# Changing a minibinder against UPF0235 protein HOP29_07320

The target was the bacterial UPF0235 protein HOP29_07320.

Target sequence: MPPIESRDGEIHLHVKAVPGASRTRCLGQFGDRIRIAVAAPPEKGKANKTLVAFLADALNLRKQDVAVIAGLTSPLKTVSIRDATPDRVRTALGL

Starting minibinder: GLFKDLVERYSNEEYAKILKKISKFLEDAIKAGIAVKEAKDLKDAVDLIKDQLEERLKDPRISAAKIKRVARQSANDLDSLFDKFIEAIKNQ

Modelled complex:
Amino acid sequence: MPPIESRDGEIHLHVKAVPGASRTRCLGQFGDRIRIAVAAPPEKGKANKTLVAFLADALNLRKQDVAVIAGLTSPLKTVSIRDATPDRVRTALGL
Amino acid sequence: GLFKDLVERYSNEEYAKILKKISKFLEDAIKAGIAVKEAKDLKDAVDLIKDQLEERLKDPRISAAKIKRVARQSANDLDSLFDKFIEAIKNQ
Repeated sequence: MPPIESRDGEIHLHVKAVPGASRTRCLGQFGDRIRIAVAAPPEKGKANKTLVAFLADALNLRKQDVAVIAGLTSPLKTVSIRDATPDRVRTALGL
Repeated sequence: GLFKDLVERYSNEEYAKILKKISKFLEDAIKAGIAVKEAKDLKDAVDLIKDQLEERLKDPRISAAKIKRVARQSANDLDSLFDKFIEAIKNQ
């Protein structure tokens, strides 16, 4: 499964959220997931909110263009991104 | 489960309103000391999905069908958290 999929005009980004970071940043691809260090408490909703904000900012998108759609309670998450292409996502995340 | 049924039965706008009511109920449960850990976990997830849904509803470029599809994908996670909350209440 590729970590960045184009589906029905949206991007599905498959992420592994890594807790305990001092700042939120992309750590690169590891297998079929993009590892993202998340500077947030391990509480499920706080990490998700931080991840959405990070991706929206990195891609210069509005928060409404980014949504966590799977893995709300897991470090293994799928994020839906509108108004982006796979190449734009790779460039923005240093992939 | 409950959230899978709700997301299918109601419009996107009605579902957002229901999520808001569920969040308020969970806040009251937390204040009352009822299944506090499980209530907090579920409330955090409900609030996230409610906020994402409300943001997308503000955008006229996003079709109702696309909004529903995204909301539907999260329903299984919410049902899992709801089941844990209910189980915690039953075991008191």

All structures and binding effects described here came from predicting and scoring complexes, and none was measured.

## Leu48Thr/Lys66Tyr

The first variant combined Leu48Thr in binder helix 3 with Lys66Tyr in helix 4, and computed binding went up sharply. The starting design had no reliable placement on the target. Now Thr48 hydrogen-bonded to target Asn48 and lay against both it and Leu72, while Tyr66 rested on target Arg82. Threonine's hydroxyl and methyl groups plausibly suited this mixed polar and nonpolar patch, though neither change was tested alone. This variant became the parent sequence.

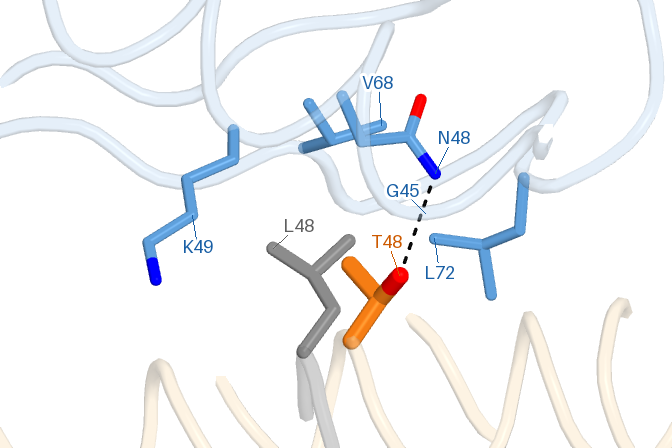
Leu48Thr near target Asn48, Lys49 and Leu72, with the old side chain gray, the new one orange and target residues blue. In every panel, a dashed line is a polar contact in that particular model; a bond that most other predictions lack is treated as absent in the text.

## Glu55Ile/Leu81Phe

With Glu55Ile in helix 3 and Leu81Phe in helix 4, the binder badly underperformed the parent sequence in silico. Glu55 had leaned on target Gln64, and Leu81 had only grazed target Thr73. The variant could not be placed with confidence, leaving no contacts to show which change did the damage.

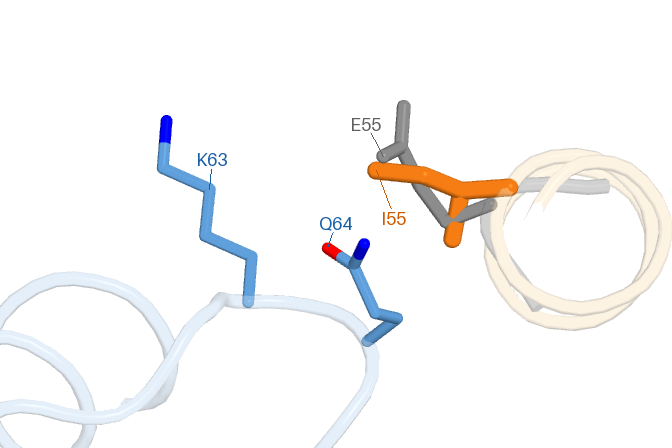
Glu55Ile beside target Lys63 and Gln64.

## Gln73Asn

The predicted effect of Gln73Asn, in helix 4, was negative. Both side chains contacted target Ile69, but only glutamine hydrogen-bonded to target Glu10, probably because it reaches one carbon farther. Binder Ser74 and Leu78 also lost contact with target Ile69 and Leu72, respectively. A new salt bridge from binder Arg69 to target Glu10 evidently did not compensate.

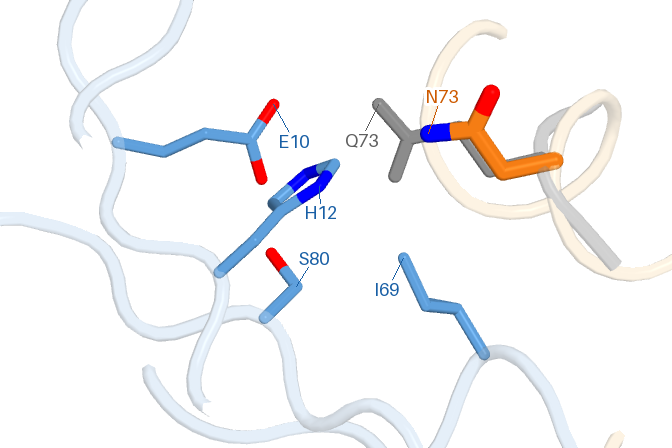
Gln73Asn with target Glu10, His12, Ile69 and Ser80.

## Asp44His/Ala45Val

Asp44His/Ala45Val, at adjacent helix 3 positions, was far inferior by the score. Asp44 had rested against target Lys44 and Ala45 against target Leu72, but the variant had no dependable binding geometry. Branched valine may have crowded a spot that fitted alanine, although histidine could equally have been responsible.

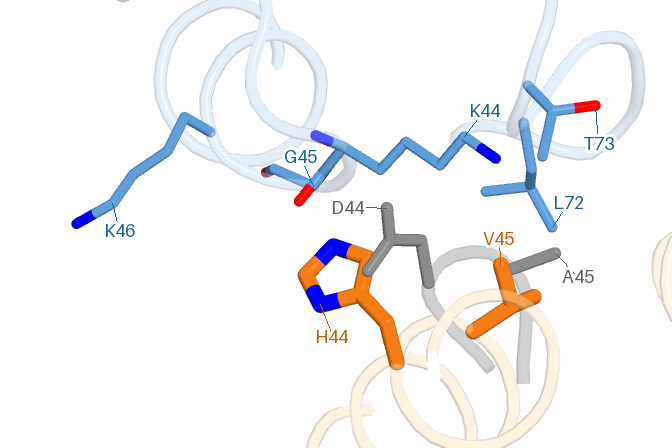
Asp44His/Ala45Val near target Lys44, Gly45, Leu72 and Thr73.

## Gln52Asp/Gln73Gly

Computed binding went down steeply with Gln52Asp in helix 3 and Gln73Gly in helix 4. Gln52 had touched target Ala67 and hydrogen-bonded to the Val68 backbone, while Gln73 had engaged target Glu10 and Ile69. Without them, no convincing complex emerged. Both replacements shortened the binder's reach, and glycine may also have loosened its helix.

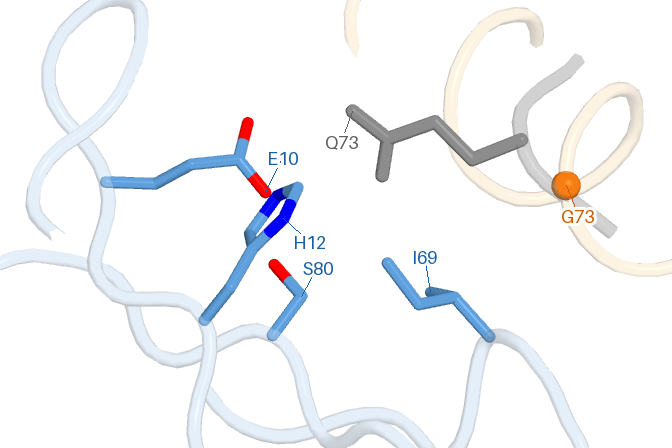
Gln73Gly with target Glu10, His12, Ile69 and Ser80.

## Asp44Tyr

The single change Asp44Tyr outperformed the parent sequence in silico. Where aspartate had simply met target Lys44, tyrosine lay against target Gly45 and Asn48 and hydrogen-bonded to both the backbone and side chain of Asn48. Its ring probably covered the surface left open by glycine while bringing a hydroxyl within reach of polar partners. Tyr44 was carried forward.

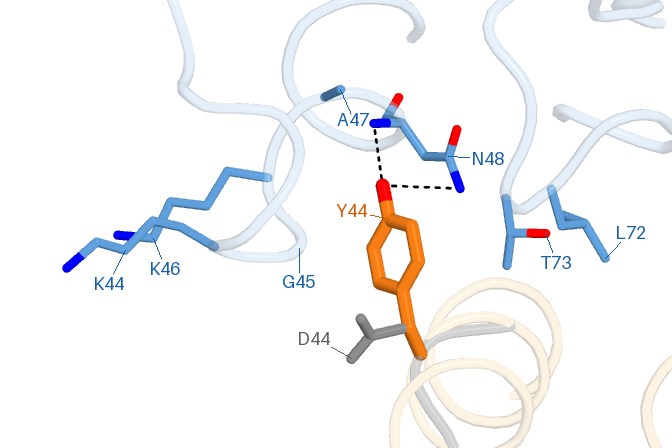
Asp44Tyr among target Lys44, Gly45, Asn48 and Thr73.

## Asp41Glu/Glu55Leu

Two helix 3 changes, Asp41Glu/Glu55Leu, had a positive predicted effect. Binder position 41 only brushed target Thr73, before and after. Glu55, which by now formed a salt bridge with target Lys63, gave way to a leucine nestled against target Lys63 and Gln64. Long polar side chains have carbon stretches that can accept a hydrophobic neighbor, which may explain the gain, though leucine was not tested separately. Both changes joined the parent sequence.

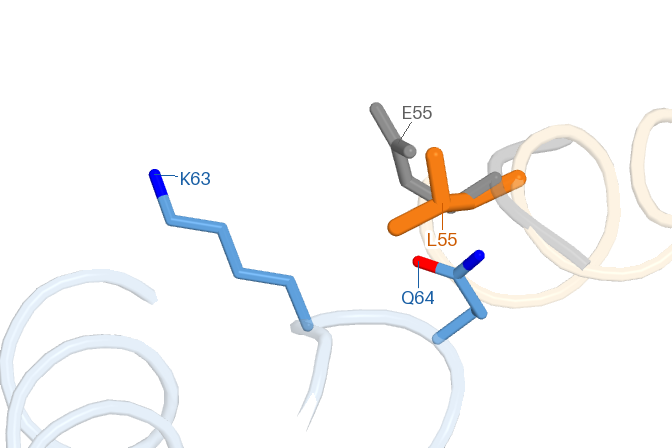
Glu55Leu beside target Lys63 and Gln64.

## Gln73Asn/Ser74Thr

In helix 4, Gln73Asn/Ser74Thr proved far inferior by the score. Both positions still touched target Ile69, but Asn73 again lacked the hydrogen bond to target Glu10. Although some contacts appeared elsewhere, binder Tyr44 lost its packing against target Asn48, and binder Gln52 its bond to the target Val68 backbone. The disturbance thus seemed to spread to helix 3.

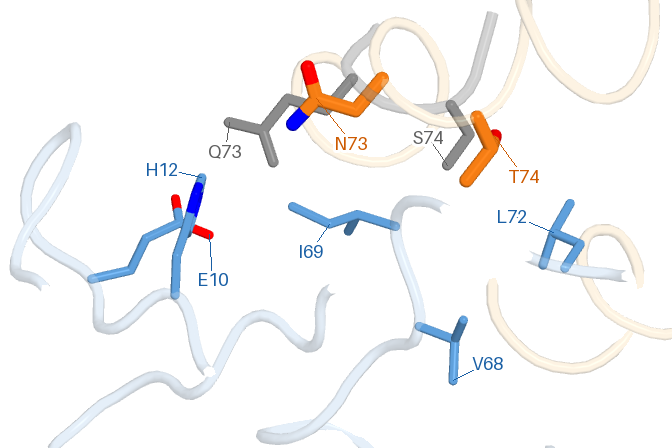
Gln73Asn/Ser74Thr near target Glu10, Val68 and Ile69.

## Ser74Thr

Ser74Thr alone also underperformed in silico. Threonine kept serine's contact with target Ile69, yet binder Gln73 lost its bond to target Glu10 and binder Ile62 its contact with target Arg82. The extra methyl may have nudged the helix. The decline was smaller than for the preceding pair, suggesting that Gln73Asn had added its own cost.

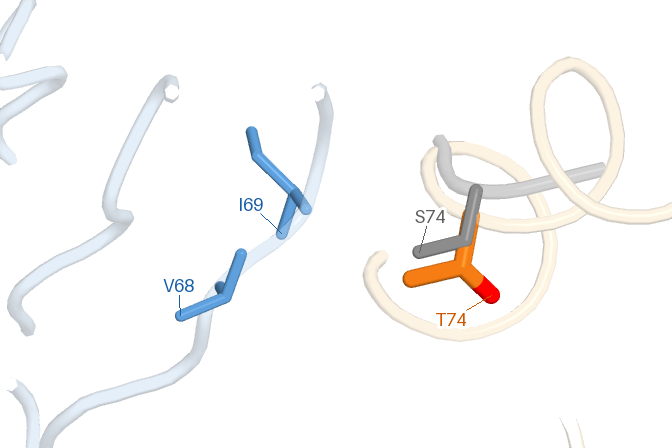
Ser74Thr beside target Val68 and Ile69.

## Tyr44Asp/Gln73Asn

The predicted effect of Tyr44Asp/Gln73Asn was strongly negative. Asp44 merely skimmed target Glu43, Lys44 and Gly45, giving up tyrosine's hydrogen bonds to target Asn48. Asn73 stayed on target Ile69 without bonding to Glu10. Both losses agreed with the earlier single changes, which had favored tyrosine and glutamine.

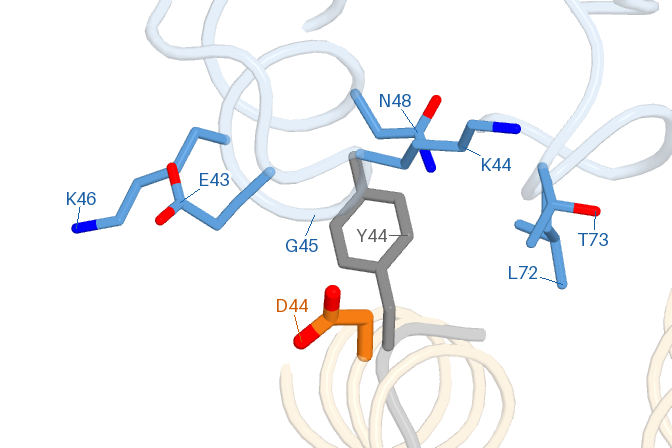
Tyr44Asp near target Glu43, Lys44, Gly45 and Asn48.

## Ile62Asp/Ile89Leu

Ile62Asp, in the loop between helices 3 and 4, was paired with Ile89Leu in helix 4, and computed binding went far down. Position 89 had no lasting target contact in either form. Ile62 had fitted against target Gln64 and Arg82; aspartate instead formed a salt bridge with Arg82, and binder Asp59 lost its packing against Gln64. The charge pair was probably a poor exchange for that packing.

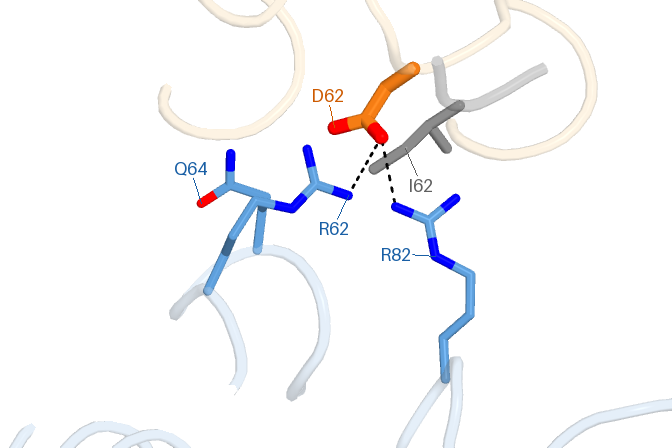
Ile62Asp with target Arg62, Gln64 and Arg82.

## Glu41Arg/Tyr44Phe

The Glu41Arg/Tyr44Phe variant underperformed by a wide margin in silico. Arg41, like glutamate, hardly reached target Thr73. Phe44 lay against target Lys44, Gly45 and Thr73 but made no hydrogen bonds to Asn48. This pointed to a role for tyrosine's hydroxyl, although the charge reversal at binder position 41 may have contributed.

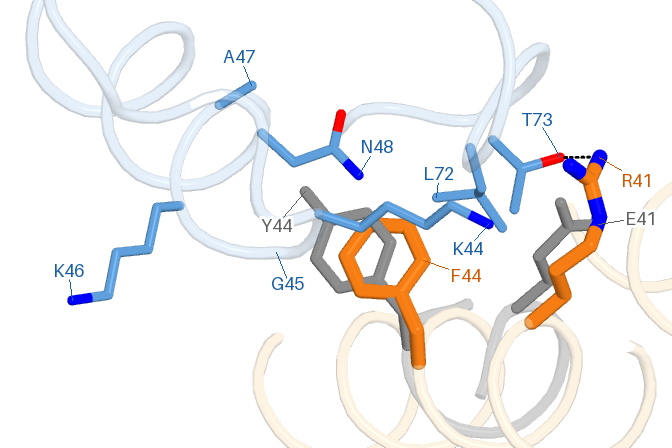
Glu41Arg/Tyr44Phe near target Lys44, Gly45, Asn48 and Thr73.

## Tyr44Asp/Arg56Tyr

By the score, the helix 3 pair Tyr44Asp/Arg56Tyr was greatly inferior. Asp44 again forfeited the bonds to target Asn48. Tyr56 kept arginine's packing against target Gln64, but its hydrogen bond moved from that residue's backbone to that of target Val66. Binder Tyr66 gained a bond to target Ser80, while binder Gln73 lost its bond to target Glu10. Removing Tyr44 probably explained part of the decline, leaving the effect of Tyr56 uncertain.

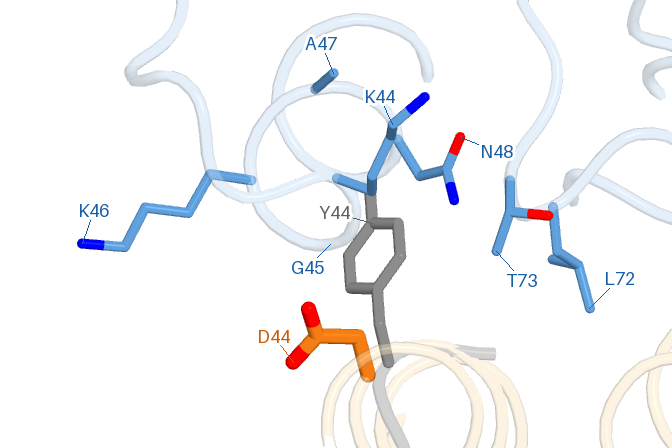
Tyr44Asp among target Lys44, Gly45, Asn48 and Leu72.

## Leu55Gln/Arg56Tyr

Leu55Gln/Arg56Tyr sent computed binding sharply down. Gln55 made only glancing contact with target Lys63 and Gln64, where leucine had sat snugly, and Tyr56 touched Gln64 without a backbone hydrogen bond. Binder Asp59 and Ile62 lost packing against target Gln64 and Arg82, respectively, and the hydrogen bonds of binder Tyr66 and Gln73 shifted as in the preceding variant. The fit around target Gln64 appeared to have loosened.

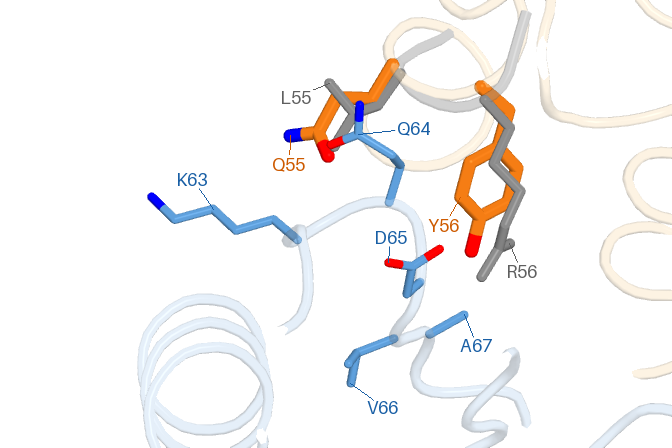
Leu55Gln/Arg56Tyr along target Lys63, Gln64 and Val66.

## Arg61Lys/Ile62Val

The loop changes Arg61Lys/Ile62Val had a large negative predicted effect. Binder Arg61 had sat near the like-charged target Arg62, whereas lysine scarcely met target Arg62 or Arg82. Val62 lost isoleucine's close fit against target Gln64 and Arg82, and binder Asp59 no longer packed against Gln64. Even chemically similar replacements apparently left this loop short of its partners.

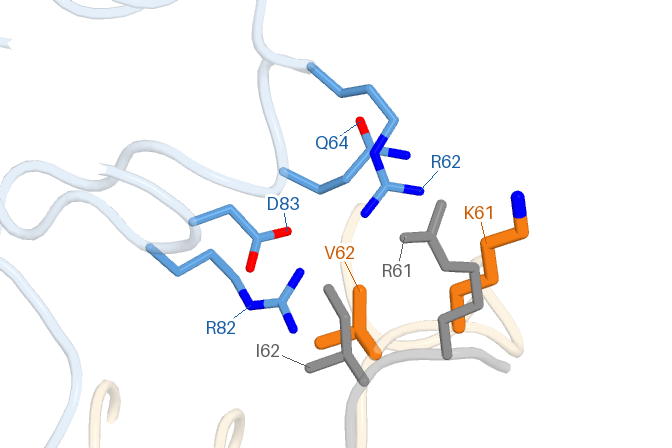
Arg61Lys/Ile62Val with target Arg62, Gln64, Arg82 and Asp83.

## Ile62Val/Val70Ile

Combining Ile62Val with Val70Ile in helix 4 gave a variant that was inferior by the score. Ile70 settled against target Ala67, which valine had only brushed, but Val62 retained just a faint contact with target Arg82. The added helix packing seemingly failed to repay the loss in the loop.

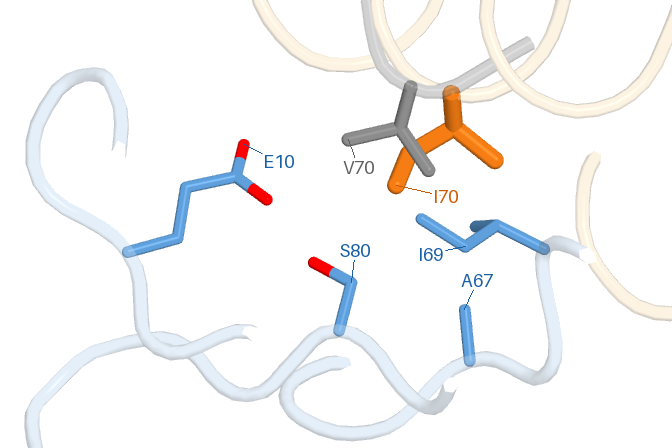
Val70Ile near target Glu10, Ala67, Ile69 and Ser80.

## Arg56His/Asp59Thr

With Arg56His in helix 3 and Asp59Thr in the loop, computed binding went up. His56 preserved arginine's packing and backbone hydrogen bond with target Gln64, while Thr59 kept aspartate's packing there but not its hydrogen bond. Binder Arg61 gained salt bridges to target Asp65 and Asp83, despite approaching the like-charged Arg82, and binder Gln73 lost its bond to target Glu10. Removing a nearby negative charge may have freed Arg61, but the two changes were not separated. Both were kept.

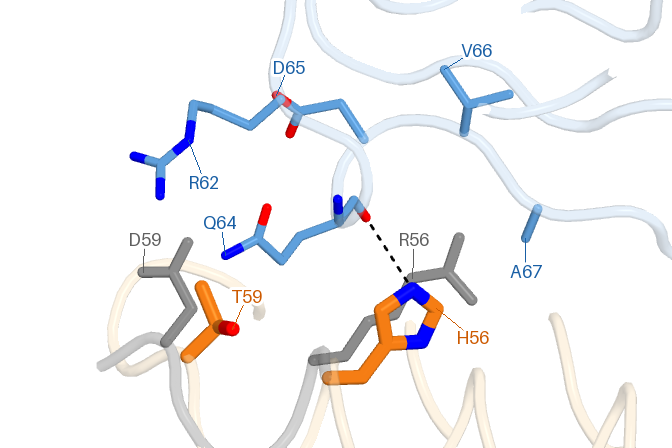
Arg56His/Asp59Thr beside target Arg62, Gln64 and Asp65.

## Gln52Asp

On its own, Gln52Asp underperformed the new parent sequence in silico. Aspartate hardly reached target Ala67 and lost glutamine's hydrogen bond to the Val68 backbone, while binder Thr48 let go of target Asn48. Glutamine's length and its ability to donate a hydrogen bond probably suited this site.

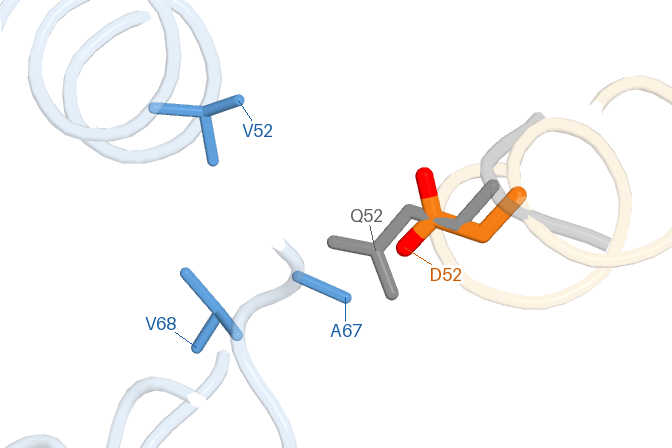
Gln52Asp with target Val52, Ala67 and Val68.

## The resulting design

The best design was the Arg56His/Asp59Thr variant, far superior to the start by the score and with a confidently predicted interface. Altogether it carried Asp41Glu/Asp44Tyr/Leu48Thr/Glu55Leu/Arg56His/Asp59Thr/Lys66Tyr.

Final sequence: GLFKDLVERYSNEEYAKILKKISKFLEDAIKAGIAVKEAKELKYAVDTIKDQLELHLKTPRISAAYIKRVARQSANDLDSLFDKFIEAIKNQ

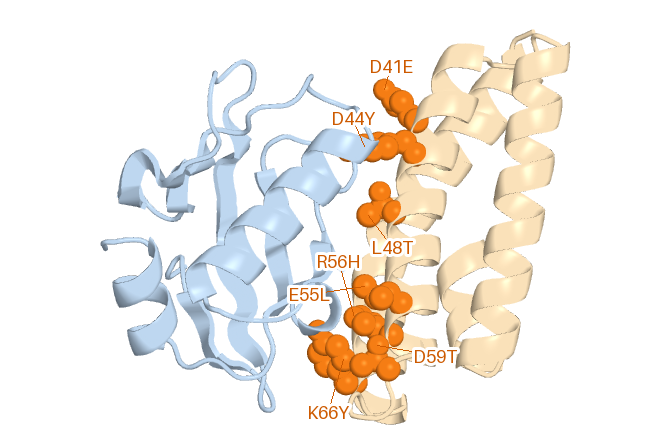
The final complex, with the target pale blue, the binder pale orange and side chains that differ from the start as orange spheres.

## What this target wants from a binder

Along helix 3, the predictions favored side chains that combined packing with hydrogen bonding: Tyr44 and Thr48 at target Asn48, Gln52 at target Ala67 and the Val68 backbone, and His56 at target Gln64. Single changes supported Tyr44 and Gln52 most directly. Paired changes suggested that hydrophobic Leu55 and Ile62 suited the region around target Gln64, with binder Arg61 supplying positive charge for target Asp65 and Asp83.

On helix 4, the favored design set aromatic Tyr66 against target Arg82 and paired Arg69 with target Glu10. Beside target Ile69, Gln73 was preferred to asparagine and Ser74 to threonine, although the best design managed without the Gln73 hydrogen bond.

The predictions argued against shortening binder positions 44, 52, 62 or 73. Variants with His44/Val45, Phe44, Ile55, Gln55 or Tyr56 also fared poorly, though always with two changes at once. A new salt bridge did not rescue computed binding in the variants that gave up packing as it formed.